Client: The target is the CP4-6 prophage protein from Enterobacterales.

Target sequence: MKHIPSLLLAGALLLPLSAQAVPNLWSADSGQGVTEYRITNTEGSVFTVNCTGNPDEDNTLQHSVAVSPVNGQGVDSHFSTEAYIVVVIDDQQYGIPSSLGWRNADNAWFAFIEAIGSATQFDVYLNDRHVGAWEPRQKNVQKVLADIASCATTHRE

Starting minibinder: SEEELLKKLEEIFKELVKGKTEKEADEKFKEKLKENPDLHQAVINSKEFRGKVYEFLEEFRRRRQ

The two are predicted to dock like this:
Amino acid sequence: MKHIPSLLLAGALLLPLSAQAVPNLWSADSGQGVTEYRITNTEGSVFTVNCTGNPDEDNTLQHSVAVSPVNGQGVDSHFSTEAYIVVVIDDQQYGIPSSLGWRNADNAWFAFIEAIGSATQFDVYLNDRHVGAWEPRQKNVQKVLADIASCATTHRE
Amino acid sequence: SEEELLKKLEEIFKELVKGKTEKEADEKFKEKLKENPDLHQAVINSKEFRGKVYEFLEEFRRRRQ
Repeated sequence: MKHIPSLLLAGALLLPLSAQAVPNLWSADSGQGVTEYRITNTEGSVFTVNCTGNPDEDNTLQHSVAVSPVNGQGVDSHFSTEAYIVVVIDDQQYGIPSSLGWRNADNAWFAFIEAIGSATQFDVYLNDRHVGAWEPRQKNVQKVLADIASCATTHRE
Repeated sequence: SEEELLKKLEEIFKELVKGKTEKEADEKFKEKLKENPDLHQAVINSKEFRGKVYEFLEEFRRRRQ
């Protein structure tokens, strides 16, 4: 039996600097052509918007949403085969497309990005089951998601 | 371990390059993630792993041009 120090490295990266897991606080992190907008709710579930600058062969930017329930396995709208993610904002449902590069999917993604970029409350459903609710403060949304509109672009060029 | 997962990721992409378009490889990759839960979670939870996926897909593109 051995400790797994390397397993803790990703978690420790966040803990030593802030010593806080502040619920409902958006953060943004960029690296390797991806910007992650991440927020944890009061129950510990994590919601992430992944914005990529790395196009596929059709010159499409396959952005995605990831959901990691506090008591379950995480899923990603693009990389998971059984992940039907719906975000509810102001009683409007935003289904997250699994692939972008088509008019209907791109329009749905654009509508979602517009809505999430100013939302101070939203609920998430995964495969018709409620995962939880998030309530970021308006100033945090305005500051951290200030550039999220660029994530609505699904084609390079 | 991270090292083993990165090696597995690389091995998967080497196999996927053979005779496939990027779209076919992407669909097969999703199937491979379903078969490898620890790798699947690494790709979901780590921008470094996700970035590696995008680097491999970009390499597909370069080889076919």

Consultant: All structures and binding effects here are computed predictions, not laboratory measurements.

Client: The binder's Arg50, on helix 4, lies against the target's Asn50 and hydrogen-bonds to it. Is Arg50 to Glu harmful or helpful to the complex?

Consultant: Very harmful, by prediction, so the starting design stays. No reliable bound arrangement emerges, leaving no new contacts to describe. A negative charge may be unwelcome near the target's Glu36 and Asp76.

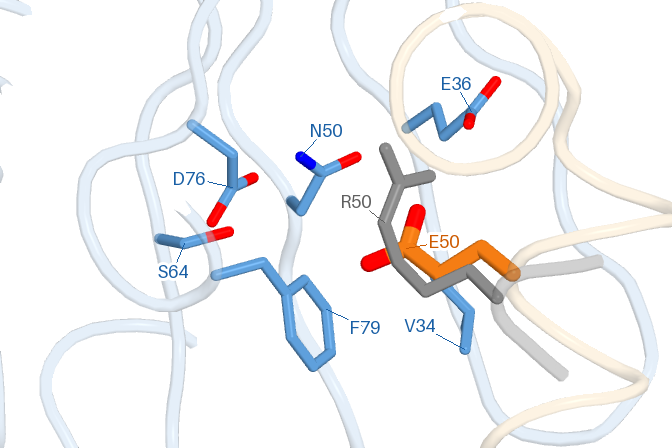
Arg50 to Glu, with the old side chain gray, the new one orange, and target residues including Glu36, Asn50 and Asp76 blue. In every panel, a dashed line is a polar contact in that particular model; the text counts only contacts that most of the models share.

Client: On helix 3, the binder's Ile44 rests on the target's Gly74 and Val75. If we introduce Ile44 to Val, should we expect improvement?

Consultant: Yes, improvement is expected, and the mutation is carried forward. Valine keeps both contacts, while the binder's Lys47 now meets the target's Val34. A smaller side chain may let the binder settle more comfortably against this loop.

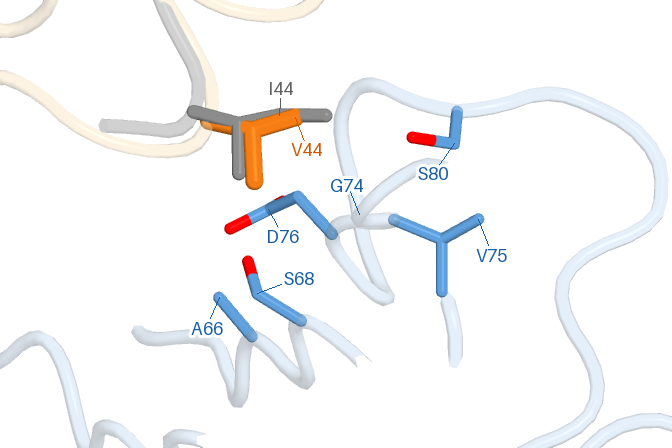
Ile44 to Val, beside the target's Gly74 and Val75.

Client: The binder's neighboring Val43 touches the target's Phe79. Does Val43 to Ala give stronger binding than the best design so far?

Consultant: No, predicted binding weakens. Alanine has no lasting target contact, probably being too short to reach the ring. The binder's Arg50 also switches its salt bridge from the target's Asp76 to Glu36.

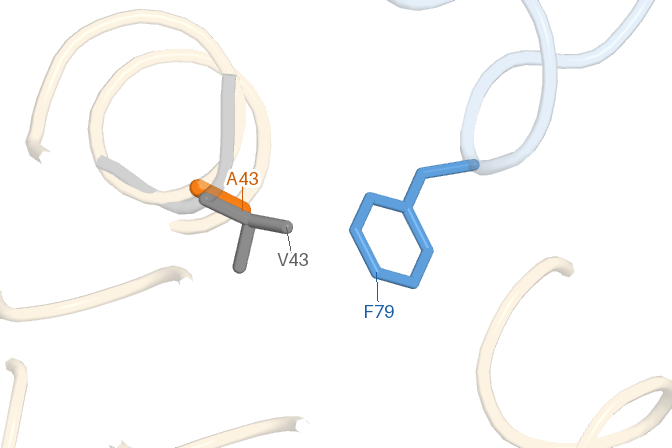
Val43 to Ala, with the target's Phe79.

Client: Glu31, on binder helix 2, only grazes the target's Thr81. Does Glu31 to Thr strengthen the binder's hold?

Consultant: No, modelled binding stays roughly where it was, and Glu31 remains. Threonine finds no regular partner, suggesting that the faint contact matters little.

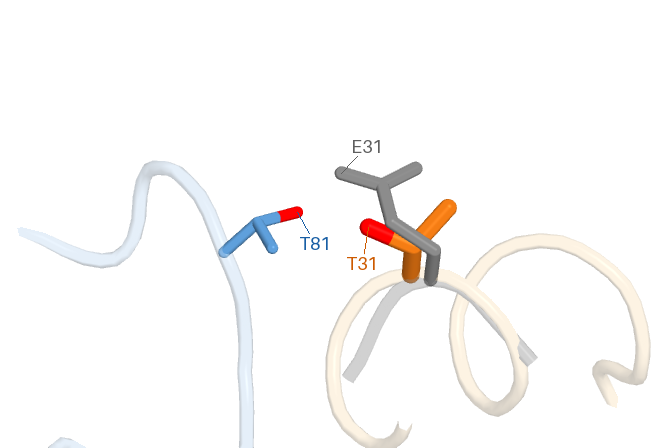
Glu31 to Thr, near the target's Thr81.

Client: Back at the binder's Val43, against the target's Phe79, is Val43 to Ile harmful or helpful?

Consultant: Harmful, in the prediction. Isoleucine still touches Phe79, but the binder's Lys47 loses a backbone hydrogen bond to the target's Glu36, as it does in the alanine variant. With both smaller and larger residues faring worse, this spot seems to suit valine's size.

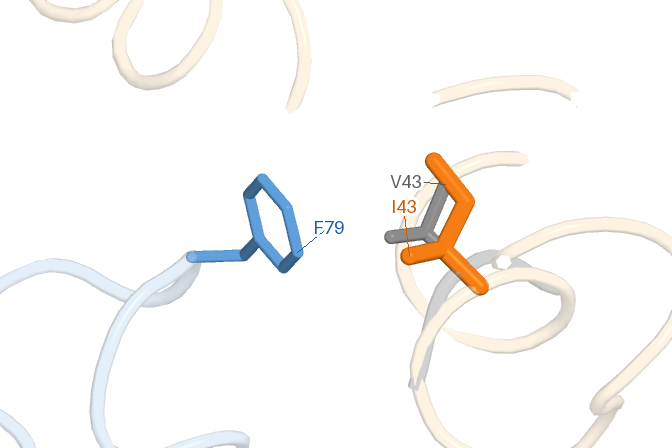
Val43 to Ile, with the target's Phe79.

Client: Glu55, on binder helix 4, brushes the target's Gln32. Should we expect Glu55 to Ser to improve the binder?

Consultant: No, expect no meaningful change, so Glu55 stays. Serine makes no persistent target contact, and there was apparently little to lose.

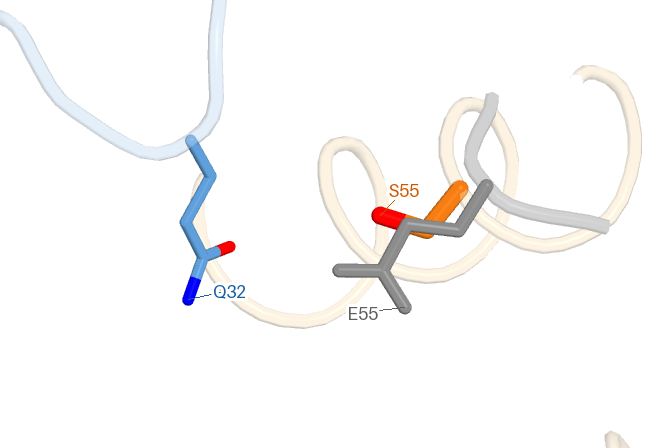
Glu55 to Ser, near the target's Gln32.

Client: Lys30, on binder helix 2, hydrogen-bonds to the backbone of the target's His78 and leans on Phe79 beside it. Does Lys30 to Met bind more strongly than the best design so far?

Consultant: No, computed binding is far weaker. Methionine touches His78, but the hydrogen bond and the Phe79 contact disappear. Lysine probably serves twice here, with a greasy stem for the ring and an amino group for the backbone.

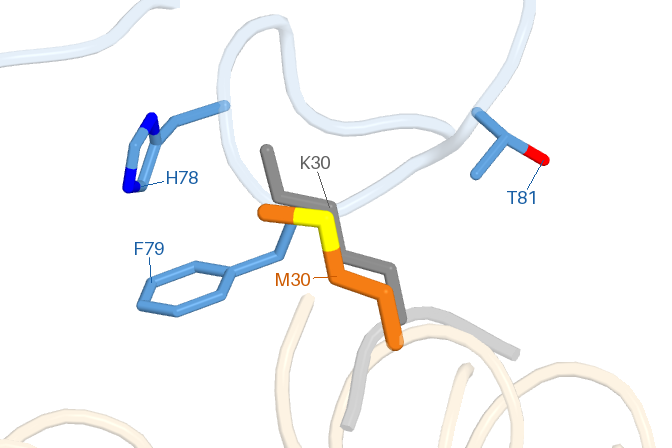
Lys30 to Met, with the target's His78, Phe79 and Thr81.

Client: The binder's Glu31 still hardly reaches the target's Thr81. Does Glu31 to Gly tighten the hold?

Consultant: No, predicted binding is about the same, and the variant is set aside. Glycine has no stable target contact, and several contacts shift elsewhere. As with threonine, the position appears to contribute little.

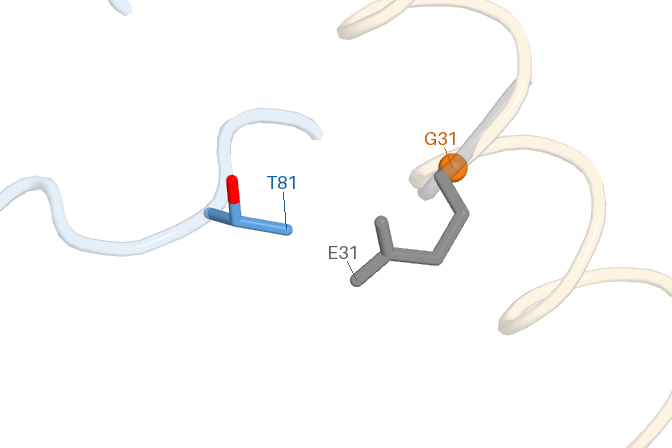
Glu31 to Gly, near the target's Thr81.

Client: In the best design so far, Asp26 on binder helix 2 just skims the target's His78. Is Asp26 to Lys harmful or helpful?

Consultant: Helpful, by prediction, and it is kept alongside Val44. Lysine hydrogen-bonds to His78, while the binder's Lys23 gains a backbone hydrogen bond to the target's Glu57. Aspartate also bonds to His78 in some designs, so charge may be the better explanation: the target's nearby Asp56 and Glu57 should prefer a positive neighbor.

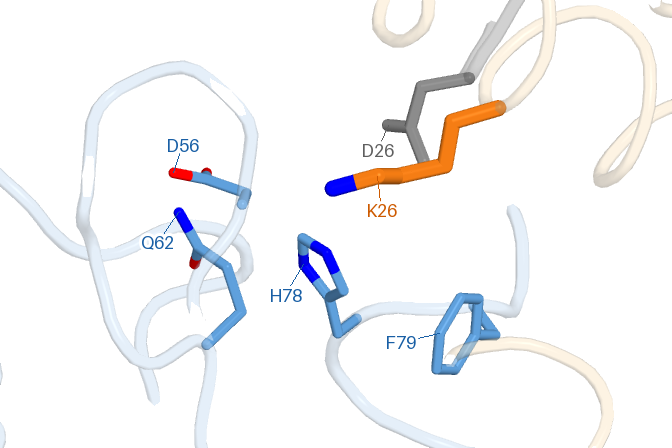
Asp26 to Lys, with the target's Asp56, Gln62, His78 and Phe79.

Client: Lys47, on binder helix 4, forms a salt bridge with the target's Asp29 and lies across its Ser30, Gly31 and Glu36. If we introduce Lys47 to Leu, should we expect improvement?

Consultant: Yes, improvement is expected, and this becomes the best design so far. Leucine gives up the salt bridge and sits on the target's Asp29, Ser30, Val34 and Glu36. The binder's Lys52 adds a backbone hydrogen bond to the target's Gln32. Covering these strands with a nonpolar group may be worth more than a charge pair competing with water.

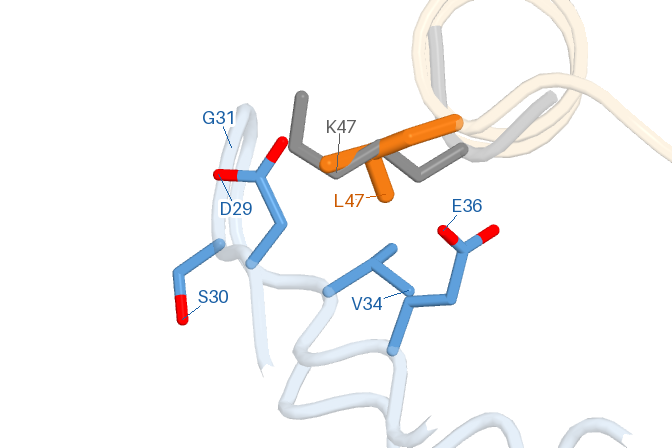
Lys47 to Leu, with the target's Asp29, Ser30, Gly31, Val34 and Glu36.

Client: Leu33, on binder helix 2, makes only glancing contact with the target's Phe79. Does Leu33 to Tyr bring stronger binding than the best design so far?

Consultant: No, modelled binding weakens sharply. Tyrosine meets Phe79 and hydrogen-bonds to its backbone, but the binder's Phe29 loses that ring, and its Lys34 leaves the target's Thr81. The bulkier residue may displace its neighbors, outweighing the new bond.

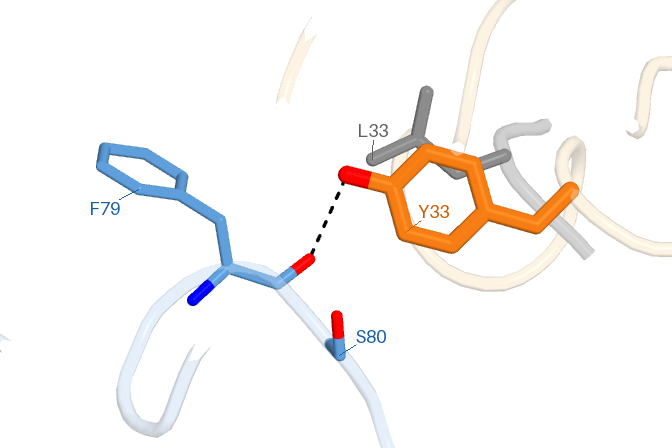
Leu33 to Tyr, with the target's Phe79 and Ser80.

Client: Glu22, on binder helix 2, touches the target's Asp56 and Glu57, hydrogen-bonding with the latter despite their like charges. Does Glu22 to Lys strengthen the hold?

Consultant: No, predicted binding gets weaker. Lysine still bonds to Glu57's backbone, but loses Asp56 and the bond from its own backbone. The binder's Lys26 gains salt bridges to both acids, yet its Lys23 loses the Glu57 bond, and its Lys30 and Lys34 leave the target's Thr81. Backbone fit may matter more here than charge.

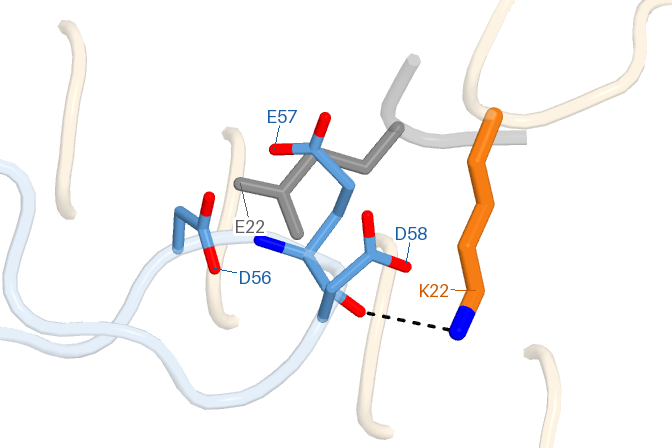
Glu22 to Lys, with the target's Asp56, Glu57 and Asp58.

Client: Phe29, on binder helix 2, rests against the target's Phe79. Is Phe29 to Gly harmful or helpful?

Consultant: Harmful, as computed. Glycine offers no lasting contact, and the binder's Leu57 also loses Phe79. Removing the ring probably opens the nonpolar cluster, and glycine may loosen the helix too.

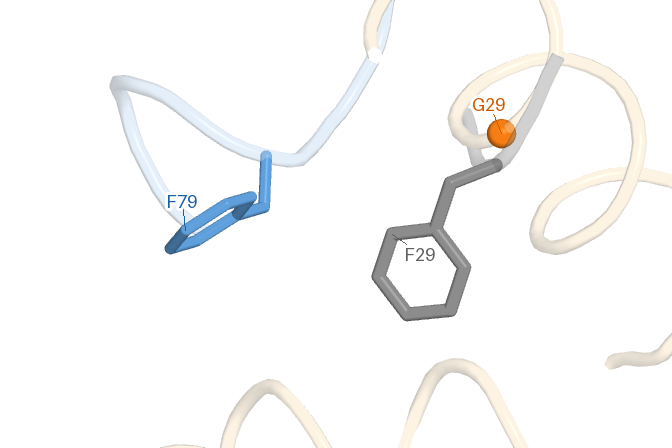
Phe29 to Gly, with the target's Phe79.

Client: Val53, on binder helix 4, also touches the target's Phe79. Should we expect improvement from Val53 to Trp?

Consultant: No, expect no real change, so valine stays. Tryptophan keeps the contact, though others lapse, including the hydrogen bond from the binder's Tyr54 to the backbone of the target's Gln62. Extra bulk seems tolerated but unrewarded.

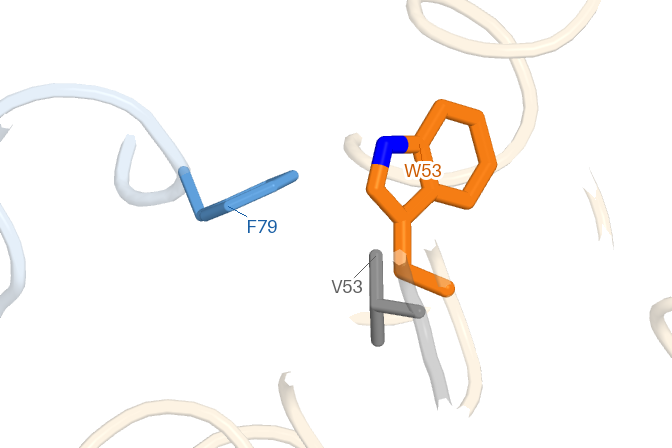
Val53 to Trp, with the target's Phe79.

Client: The binder's Glu55 now lies against the target's Gln32. Does Glu55 to Gln give stronger binding than the best design so far?

Consultant: No, predicted binding roughly matches it, and the mutation is not kept. Glutamine only brushes Gln32. Together with serine, this suggests that the charge here is dispensable.

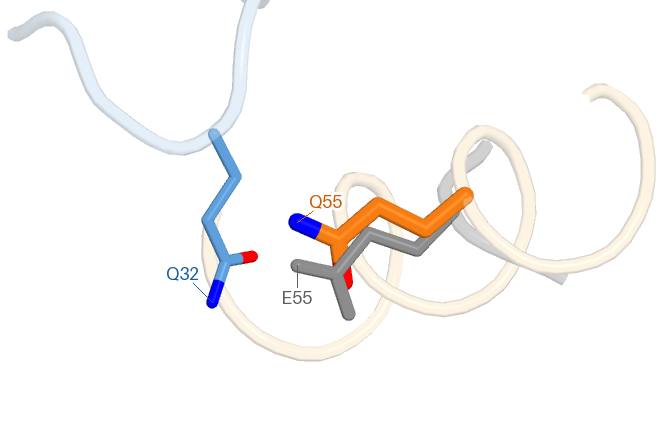
Glu55 to Gln, near the target's Gln32.

Client: His40, on binder helix 3, hydrogen-bonds to the target's Ser80. Does His40 to Trp strengthen the binder's grip?

Consultant: No, computed binding gets much weaker. Tryptophan bonds to the backbone of the target's Gly74 and spreads over its Val75, Asp76, Phe79 and Ser80. However, the Ser80 hydrogen bond goes, as does the salt bridge from the binder's Arg50 to the target's Glu36. The large ring may push the binder out of position.

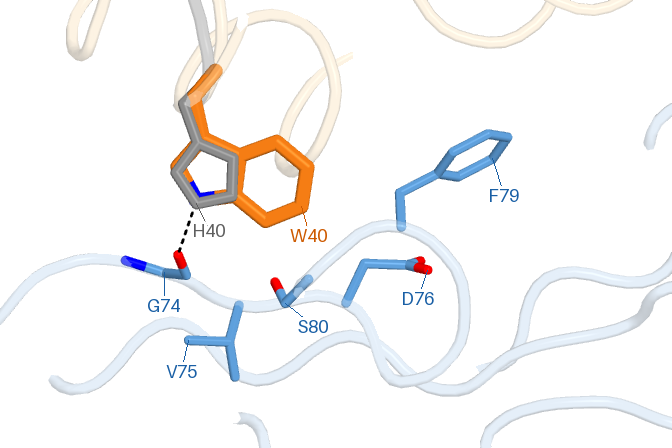
His40 to Trp, with the target's Gly74, Val75, Asp76, Phe79 and Ser80.

Client: Which design comes out best overall?

Consultant: The one combining Ile44 to Val, Asp26 to Lys and Lys47 to Leu. It is predicted to be far better than the start, with a confidently modelled interface.

Final sequence: SEEELLKKLEEIFKELVKGKTEKEAKEKFKEKLKENPDLHQAVVNSLEFRGKVYEFLEEFRRRRQ

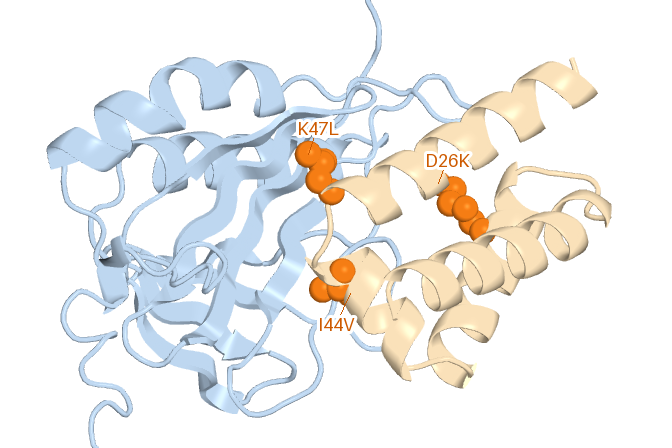
The final complex, with the target pale blue, the binder pale orange, and the binder's changed Lys26, Val44 and Leu47 side chains as orange spheres.

Client: What does this target want from a binder?

Consultant: The predictions favor a nonpolar cradle for the target's Phe79, formed by the binder's Phe29, Val53, Tyr54, Leu57 and the stem of Lys30. They prefer compact valines at binder positions 43 and 44, and leucine at 47 against the target's strands.

Around these, they favor polar binder residues with specific target partners: Arg50 for Glu36 and Asn50, His40 for Ser80, Lys26 and Lys30 by the His78 loop, and Glu22 for Glu57. Binder positions 31 and 55 tolerate the changes tried, without gain.

They argue against an acid at binder position 50, methionine at 30, lysine at 22, stripping the ring from 29, resizing 43, or bulkier aromatics at 33 and 40, where new contacts come at the expense of existing ones.